# PqqD family protein (Oscillospiraceae bacterium): nanobody design notes

Target, PqqD family protein: MRRKHMKRNENYILRQVADEYILVPLTSDFDFNGIIALNEVGKEIYDLLPQVASQEELIERLYATFDAPREEITADAEGFLAALREEKILLD

Starting binder, a nanobody (VHH), numbered sequentially along the chain: QVQLQESGGGLVQAGGSLRLSCAVSGSNFRINGMGWYRQAPGKQREFVASIHSFAMRIYRDSVKGRFTISRDNAKNTVYLQMNSLKPEDTAVYYCNAKVFTDDRLGEADNYWGQGTQVTVSS

Here is the predicted structure of the unmutated complex.
Amino acid sequence: MRRKHMKRNENYILRQVADEYILVPLTSDFDFNGIIALNEVGKEIYDLLPQVASQEELIERLYATFDAPREEITADAEGFLAALREEKILLD
Amino acid sequence: QVQLQESGGGLVQAGGSLRLSCAVSGSNFRINGMGWYRQAPGKQREFVASIHSFAMRIYRDSVKGRFTISRDNAKNTVYLQMNSLKPEDTAVYYCNAKVFTDDRLGEADNYWGQGTQVTVSS
Repeated sequence: MRRKHMKRNENYILRQVADEYILVPLTSDFDFNGIIALNEVGKEIYDLLPQVASQEELIERLYATFDAPREEITADAEGFLAALREEKILLD
Repeated sequence: QVQLQESGGGLVQAGGSLRLSCAVSGSNFRINGMGWYRQAPGKQREFVASIHSFAMRIYRDSVKGRFTISRDNAKNTVYLQMNSLKPEDTAVYYCNAKVFTDDRLGEADNYWGQGTQVTVSS
């Protein structure tokens, strides 16, 4: 049985430009007012999204990776995921 | 009640720099995202830049590489560093924040500052 994963909008691709990671829409039909830039940690979270089934699993992966309090990791992940959902980059 | 206060606008020659600040105050709020819009006379308000979390920034195409948005979470303050300014950047700059002020329903409300004038002379 196939494991369900968090779903990214397939009309975006991630490209590195200098020390930033830019989400580039594949079609002009997704034109919105900006160029979306992620930092290194944002790129790492973005890459993990298709590998996890839930926000809780994402937080567990991040907690295993970063030397930070779980409350800080949780708040940061929640805020970032909310931003991705608002821009329709993360599709639930 | 949430309030936004902008500062840092002014008159500057083309090629110059300005740094705008926007502080959010109030109680029982959580910021989802903050950003800057601008409006020149006779034009519609347009998006400039936003910061949605520690990890994600969005820029209008025409300002990417010249403007940098940043945030100091301890002060609930967002900054817009504007470099290589052009006369076309002349506008009133408005701070915007998307804020959860009530945990009911989980909806964020938009709050706006009063605006700060930026004038870039040639």

Everything below was computed, not measured: the structures are models, and the outcomes rest on a model's own score for the interface.

## Trial 1: His52Tyr, Arg57Ile, Ile58His, Tyr59Leu

All four changes fell in the binder's CDR2. His52 packed against the target's Ala83, and Ile58 against Gly34, Ile36 and Glu87. Arg57 and Tyr59 paired backbone to backbone with Ala37 and Ile35. Together the changes were predicted to be severely damaging, so the starting design stayed the reference. The model gave no trustworthy placement for the variant, so its contacts cannot be read. One possible factor is the polar histidine, which replaced a greasy side chain beside Ile36.

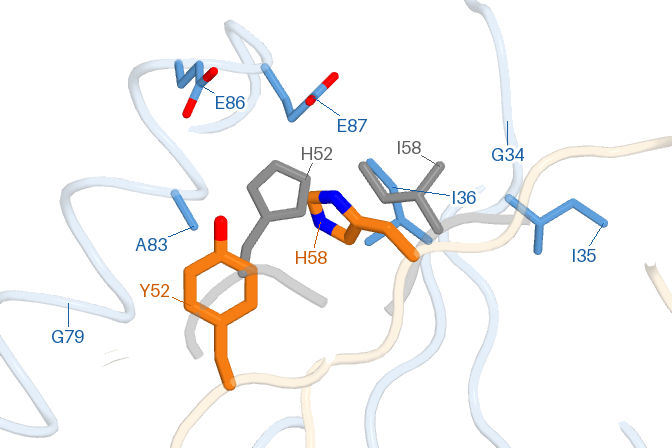
Close-up of Ile58His and His52Tyr, with old side chains in gray, new ones in orange and target residues, including Ile36, Ala83 and Glu87, in blue. Only one of the repeated predictions is pictured each time, with dashes for its possible hydrogen bonds; only those that persist from model to model count as bonds in the text.

## Trial 2: Tyr59Trp

Tyr59, at the end of CDR2, held the target's Ile35 through a backbone-to-backbone hydrogen bond. Trp59 was expected to reduce affinity greatly, and the reference did not change. The backbone bond survived, and the new ring even packed on Ile35 and Ala37. Elsewhere, though, Ile58 lost its packing on Gly34 and Lys64 its salt bridge with Glu20. The larger indole probably disturbed these neighbors.

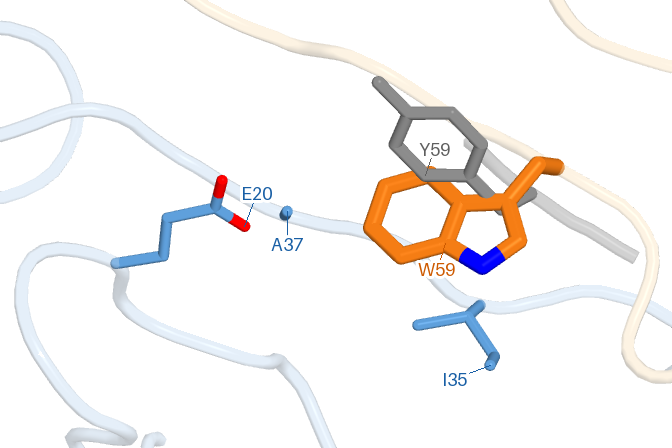
Close-up of Tyr59Trp with the target's Glu20, Ile35 and Ala37.

## Trial 3: Phe54Leu, Arg57Asp

In CDR2, Phe54 packed on the target's Val41 and Asp76, and its backbone bonded to Asn39. Arg57 contributed its backbone pairing with Ala37. Predicted affinity decreased sharply with both changes, and the reference was kept. The binder sat differently on the target: Leu54 met only Asp76, while Asp57 made slight contact with Ala37, Leu38 and Asn39. Leucine fills less space than phenylalanine, which may have weakened the anchor, but the two changes cannot be separated.

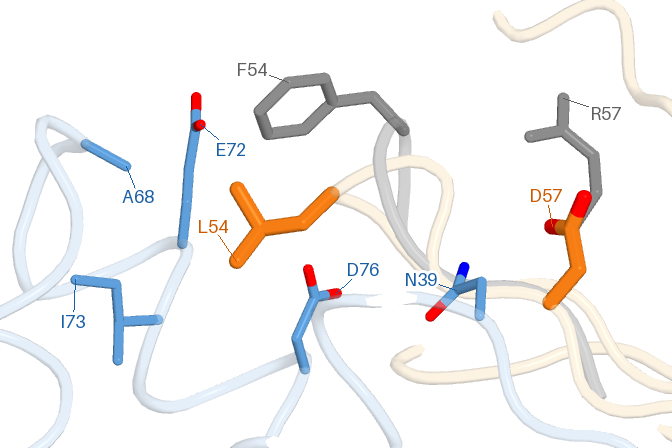
Close-up of Phe54Leu and Arg57Asp, the old binder laid onto the new pose, with target residues including Asn39, Ile73 and Asp76.

## Trial 4: Arg57Tyr

Here Arg57 was changed alone; its only listed contact was the backbone pairing with the target's Ala37. Tyr57 was predicted to be tolerated, with no real gain or loss, and was not carried forward. The pairing remained, and the ring added packing on Ala37 and Asn39. Ile58 exchanged Gly34 for Phe32. The extra aromatic contact apparently brought no net benefit.

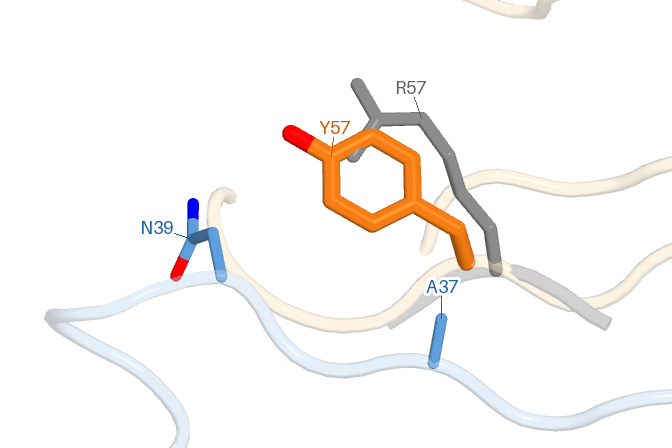
Close-up of Arg57Tyr with the target's Ala37 and Asn39.

## Trial 5: Ser53Gly, Ala55Thr

Ser53 and Ala55, on either side of Phe54 in CDR2, both packed on the target's Phe80. Ala55 also paired with Asn39 through its backbone. The two changes together brought a plain predicted gain, and this design became the reference. Gly53 was left with only slight contact with Asp76. Thr55 kept the Asn39 pairing, packed on Val41 and Gly42, and hydrogen-bonded to Asp76. Threonine's hydroxyl may have helped beside that acid, though the share owed to glycine is unknown.

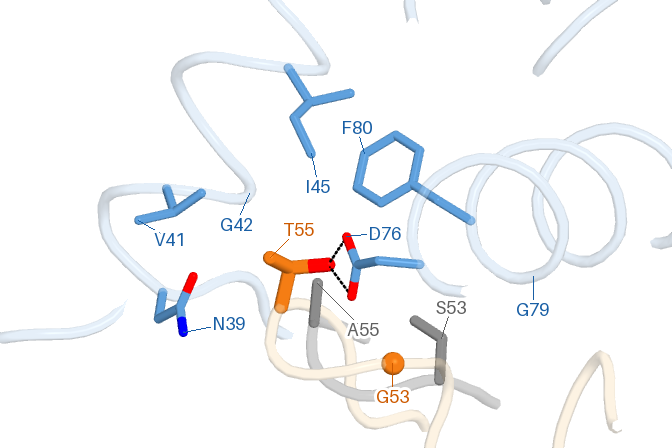
Close-up of Ala55Thr and Ser53Gly with target residues including Asn39, Val41, Asp76 and Phe80.

## Trial 6: Arg57Val

Arg57 still touched the target only through its backbone pairing with Ala37. With Val57, the modelled interaction got weaker, by a plain margin, and arginine stayed in the reference. The backbone pairing was unchanged and no other contact was reported gained or lost, so the contacts do not explain the loss.

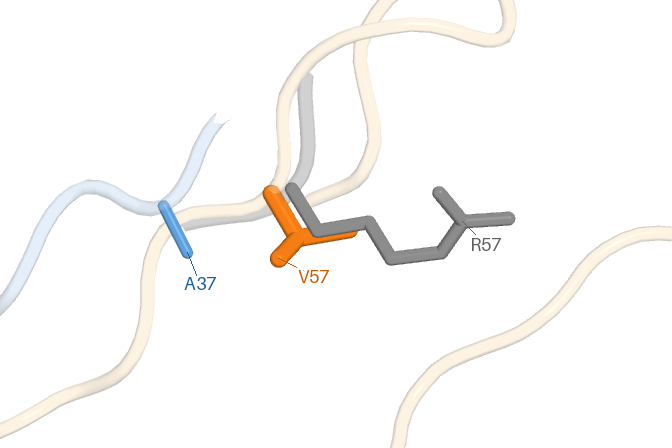
Close-up of Arg57Val with the target's Ala37.

## Trial 7: Asn32Ile, His52Asn, Gly53Ser, Ile58Met

Asn32, in CDR1, lightly touched the target's Gly79 and Ala82. In CDR2, His52 packed on Ala83, Gly53 grazed Asp76, and Ile58 packed on Phe32 and Ile36. The set was predicted to be strongly damaging and was dropped. Several contacts held or grew: Asn52 still met Ala83, Ser53 packed on Asp76, and Met58 added Glu87. Against that, Thr55 lost its hydrogen bond to Asp76, and Met56 its packing on Ala83. Those losses may have contributed, but no single change can be blamed.

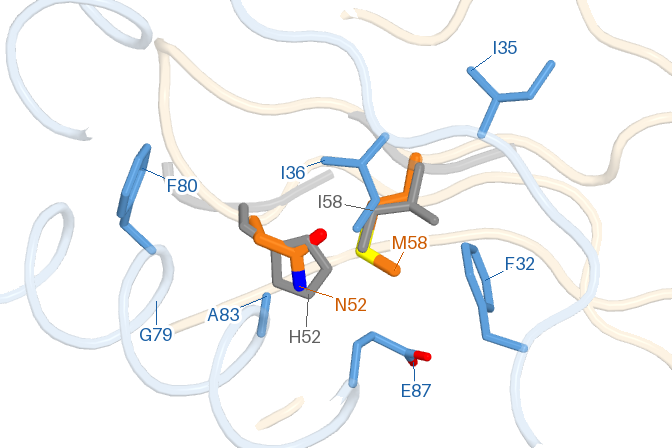
Close-up of Ile58Met and His52Asn with target residues including Phe32, Ile36, Ala83 and Glu87.

## Trial 8: Thr55Val

Thr55 paired with the target's Asn39 through its backbone, while its side chain packed on Val41 and Gly42 and hydrogen-bonded to Asp76. Val55 left predicted affinity about level, and the reference kept threonine. Valine retained the backbone pairing and the packing, and added Asn39 and Phe80. It gave up the bond to Asp76, and Phe54's backbone bond to the same residue also went. Added greasy contact probably offset the lost polar ones.

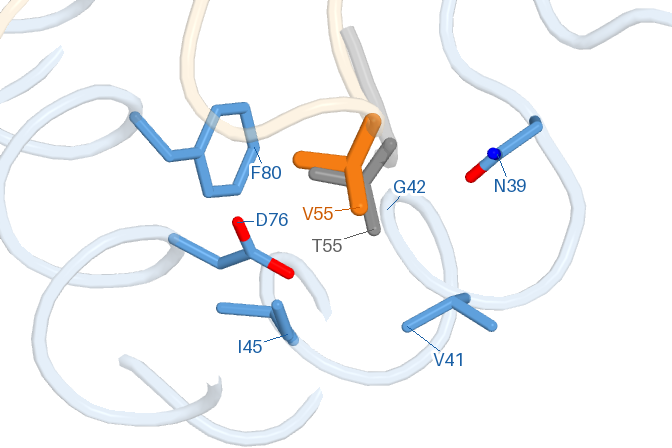
Close-up of Thr55Val with target residues including Asn39, Val41, Asp76 and Phe80.

## Trial 9: Arg30Ser, Gly53Arg, Lys98Leu, Phe100Trp

Arg30 in CDR1 and Lys98 in CDR3 formed salt bridges with the target's Glu78 and Glu86. Phe100, also in CDR3, packed on Glu78, and Gly53 only grazed Asp76. A large predicted loss followed, and the reference stood. No dependable pose came out, so the new side chains cannot be placed. Removing two positive charges that faced acidic residues was a likely cost, though the changes were not tested apart.

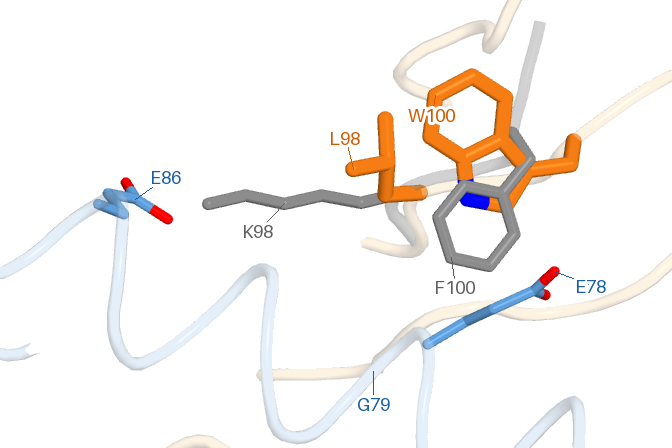
Close-up of Phe100Trp and Lys98Leu, the variant laid onto the earlier design's pose, with the target's Glu78, Gly79 and Glu86.

## Trial 10: Gly53Tyr, Met56Leu

Gly53 made slight contact with the target's Asp76. Met56, further along CDR2, packed on a greasy group: Ile36, Leu38, Phe80, Ala83 and Leu84. The pair was expected to reduce affinity greatly, and neither change was kept. The model could not settle on a pose. A bulky tyrosine in place of glycine may have crowded the surface, but the leucine was never seen without it here.

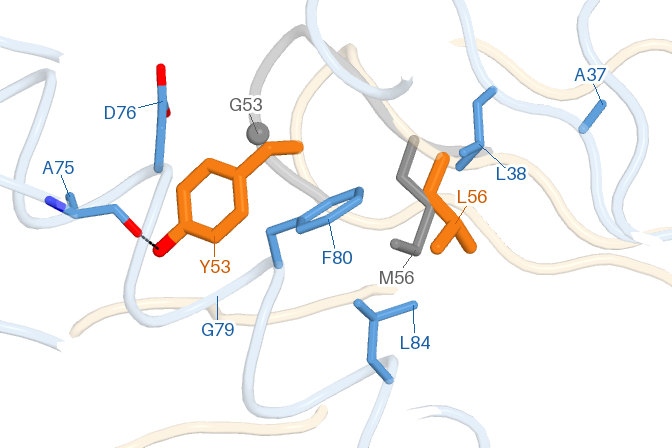
Close-up of Met56Leu and Gly53Tyr with target residues including Leu38, Asp76, Phe80 and Leu84.

## Trial 11: Arg30Gln, Gly53Ala

Arg30 held the target's Glu78 by a salt bridge, and Gly53 lay lightly against Asp76. The double change was predicted to be badly damaging, so both original residues remained. Gln30 only brushed Ala75. Ala53 packed on Asp76, yet Phe54 and Thr55 both lost their hydrogen bonds to that residue, and Phe100 came away from Glu78. Glutamine carries no charge to pair with Glu78, which probably mattered; alanine's part is unresolved.

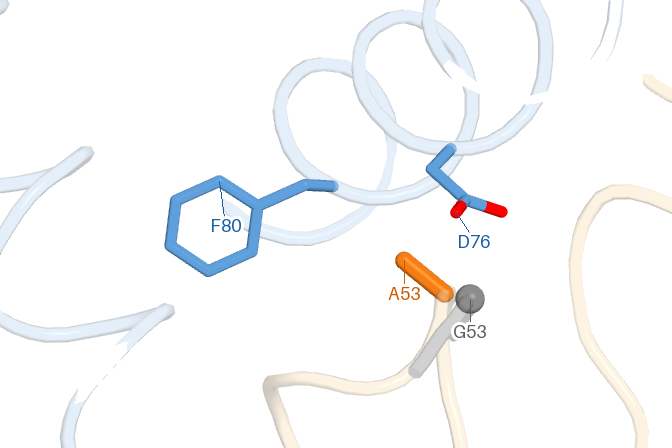
Close-up of Gly53Ala with the target's Asp76 and Phe80.

## Trial 12: Gly53Asp, Phe54Ile, Arg57Asp, Lys98Thr

Three changes sat in CDR2 and one in CDR3. Gly53 grazed the target's Asp76, Phe54 bonded through its backbone to Asn39 and Asp76, Arg57 paired with Ala37, and Lys98 bridged to Glu86. Predicted affinity fell heavily, and the reference was untouched. With no reliable pose, the new contacts are unknown. The binder gained negative charge and lost positive charge against an acidic surface, a plausible source of repulsion.

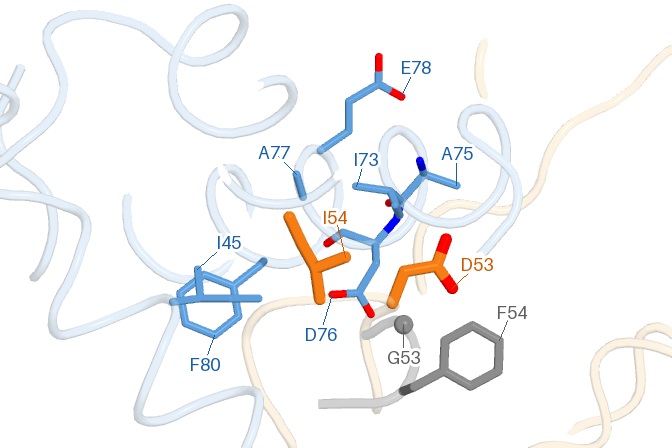
Close-up of Phe54Ile and Gly53Asp, the variant laid onto the earlier design's pose, with target residues including Ile45, Asp76, Ala77 and Phe80.

## Trial 13: Asn32Met, Gly53Arg, Thr55Asp, Phe100Tyr

Asn32 and Gly53 made only light contacts, with the target's Gly79 and Ala82 and with Asp76. Thr55 was busier, touching Asn39, Val41, Gly42 and Asp76, and Phe100 packed on Glu78. The combination was predicted to be highly damaging and went no further. Arg53 did form a salt bridge with Asp76, and Tyr100 a hydrogen bond to Glu78. But Asp55 kept only faint contact with Ala37 and Asn39, and Phe54 lost its backbone bonds. A negative charge at 55, near Asp76, probably outweighed the gains.

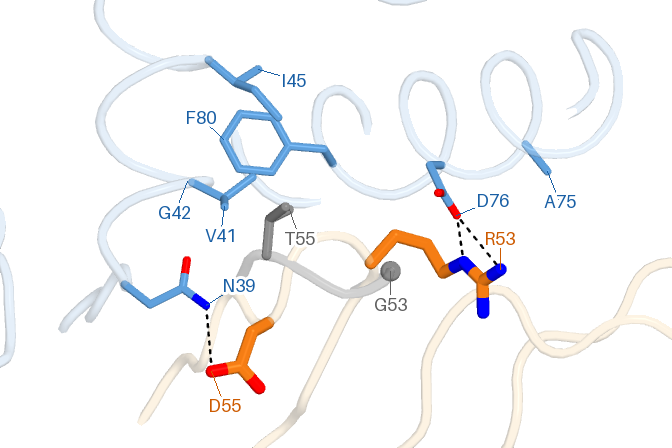
Close-up of Thr55Asp and Gly53Arg with target residues including Asn39, Val41, Asp76 and Phe80.

## Trial 14: Ile58Tyr

Ile58, late in CDR2, packed on the target's Phe32 and Ile36. Tyr58, tested alone, brought a severe predicted loss, and isoleucine was retained. The model offered no pose firm enough to show where the ring went. Tyrosine is larger and more polar than isoleucine, so it may simply have fitted this greasy spot poorly.

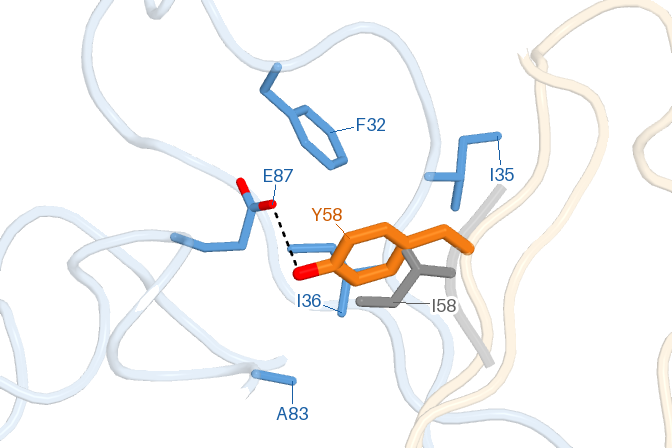
Close-up of Ile58Tyr with target residues including Phe32, Ile36, Ala83 and Glu87.

## Trial 15: Thr55Gly

Thr55 still had its backbone pairing with the target's Asn39, its packing on Val41 and Gly42, and its hydrogen bond to Asp76. Gly55 was predicted to be advantageous, by a plain margin, and became part of the reference. Its own contacts shrank to a light touch on Ala37 and Asn39. Next door, however, Phe54 gained packing on Ile45, Leu62 and Ala77. Removing the side chain at 55 probably gave the phenylalanine room to settle among them.

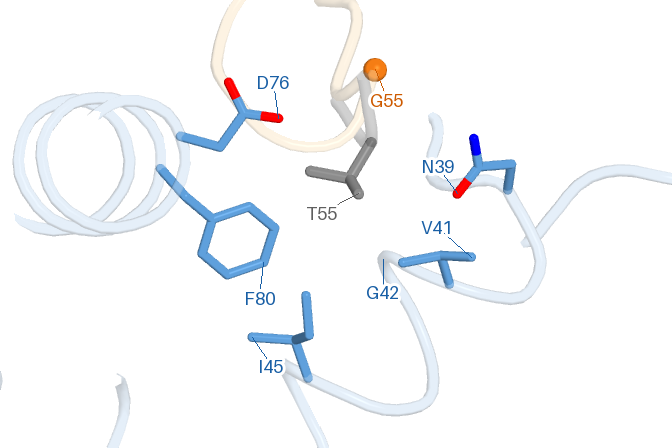
Close-up of Thr55Gly with target residues including Asn39, Val41, Ile45 and Phe80.

## Trial 16: Phe54Lys

By now Phe54 packed on the target's Val41, Ile45, Leu62, Asp76, Ala77 and Phe80, and its backbone bonded to Asp76. With Lys54, the modelled interaction got far weaker, and the reference kept its phenylalanine. The binder shifted on the target, and the lysine found no lasting contact. A charged, flexible chain is a poor substitute for an aromatic ring in a largely greasy pocket.

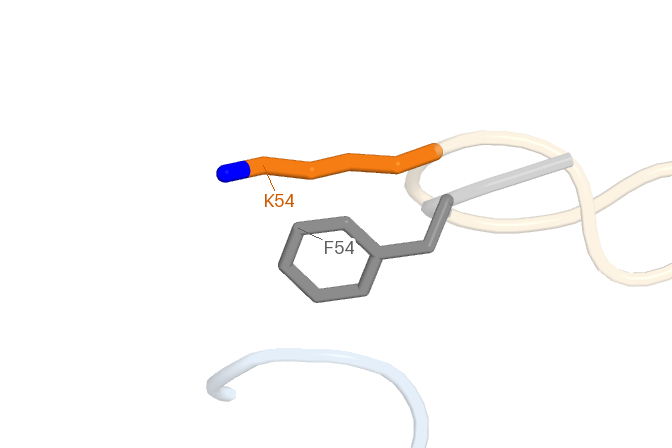
Close-up of Phe54Lys, the old binder laid onto the new pose, with no target residue close enough to be drawn.

## Trial 17: Met56Leu, Arg57Met, Ile58Leu, Phe100Arg

Met56 packed on the target's Ile36, Leu38, Phe80 and Leu84, and Ile58 on Ile36. Arg57 kept its backbone pairing with Ala37, and Phe100 packed on Glu78. The four changes together were expected to enhance affinity by a plain margin, and all were carried forward. Leu56 held most of its packing, Met57 kept the pairing, and Leu58 reached Phe32, Ile36 and Glu87. Arg100 added a salt bridge with Glu78, and Asn32 gained hydrogen bonds to Glu78 and to Ala75's backbone. Lys98 lost its bridge to Glu86. The new charge pairing probably helped, but the shares cannot be divided.

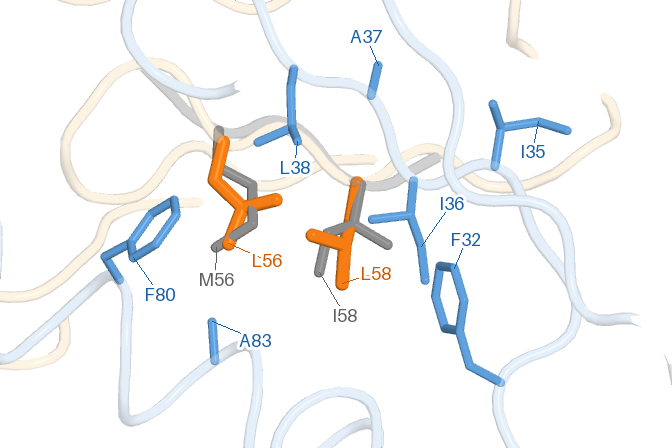
Close-up of Met56Leu and Ile58Leu with target residues including Phe32, Ile36, Leu38 and Phe80.

## Trial 18: Gly53Asn, Leu56Val, Leu58Ser, Arg100Lys

Gly53 lightly touched the target's Asp76, Gly79 and Phe80. Leu56 packed on Leu38, Phe80 and Leu84, Leu58 on Phe32, Ile36 and Glu87, and Arg100 bridged to Glu78. Together the changes brought a large predicted loss, and the reference stayed put. Asn53 gained a hydrogen bond to Asp76, but Val56 lost Leu84, Ser58 barely met Ile35 and Ile36, and Lys100 made no steady contact. Arg30 and Asn32 also lost their bonds to Glu78. Small, polar Ser58 was probably a poor match for the greasy patch.

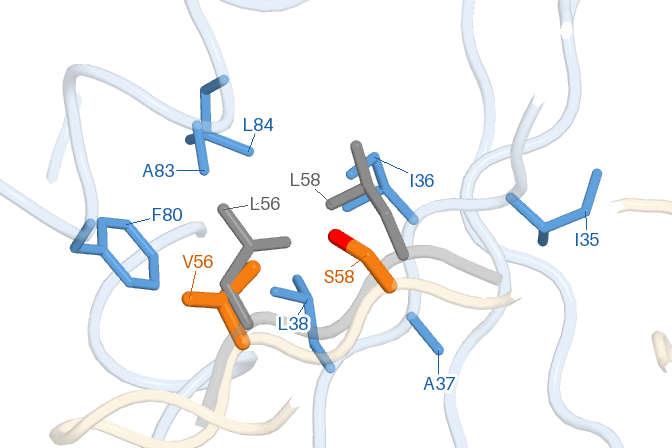
Close-up of Leu56Val and Leu58Ser with target residues including Ile36, Leu38, Phe80 and Leu84.

## Overall best

The design from Trial 17 finished as the overall best, with a large predicted gain over the starting binder.

Final binder: QVQLQESGGGLVQAGGSLRLSCAVSGSNFRINGMGWYRQAPGKQREFVASIHGFGLMLYRDSVKGRFTISRDNAKNTVYLQMNSLKPEDTAVYYCNAKVRTDDRLGEADNYWGQGTQVTVSS

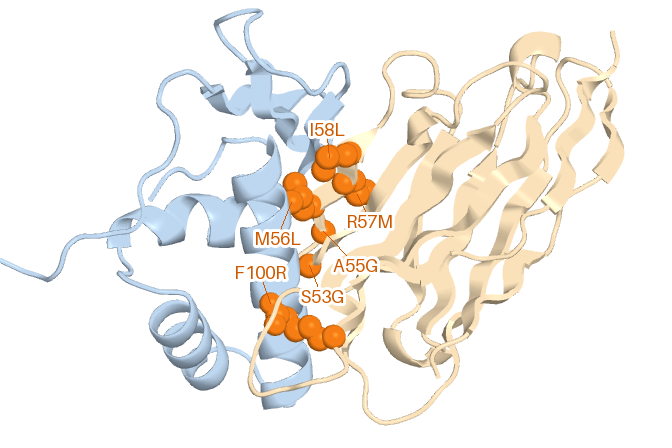
The whole final complex, target in pale blue and binder in pale orange, with side chains that differ from the start shown as orange spheres.

## What this target wants from a binder

The predictions favor an aromatic anchor at position 54, set among the target's Ile45, Leu62, Ala77 and Phe80. Lysine there failed on its own; leucine and isoleucine failed only in company. Position 55 is best left small: glycine improved on threonine in a single change, while valine merely matched it. Glycine at 53 is favored more tentatively, since every change there came with others.

Positions 56 and 58 call for greasy side chains facing Leu38, Phe80 and Leu84, and Phe32 and Ile36. Leucine at both belongs to the best design, though its separate worth is untested. Tyrosine at 58 is the clearest thing to avoid. Positions 57 and 59 pair with the target's strand through their backbones, at Ala37 and Ile35. At 57, tyrosine was neutral and valine worse than arginine, and methionine was accepted within a winning group. Tyrosine should stay at 59, where tryptophan did badly.

Around this core the target is acidic. The predictions favor positive charge at 30 and 100 facing Glu78, with Asn32 bonding alongside, although the evidence for each comes from combined changes. Lys98 looks less essential, as its bridge to Glu86 vanished in the best design. Added negative charge at 53, 55 or 57 appeared only in losing combinations and is best avoided.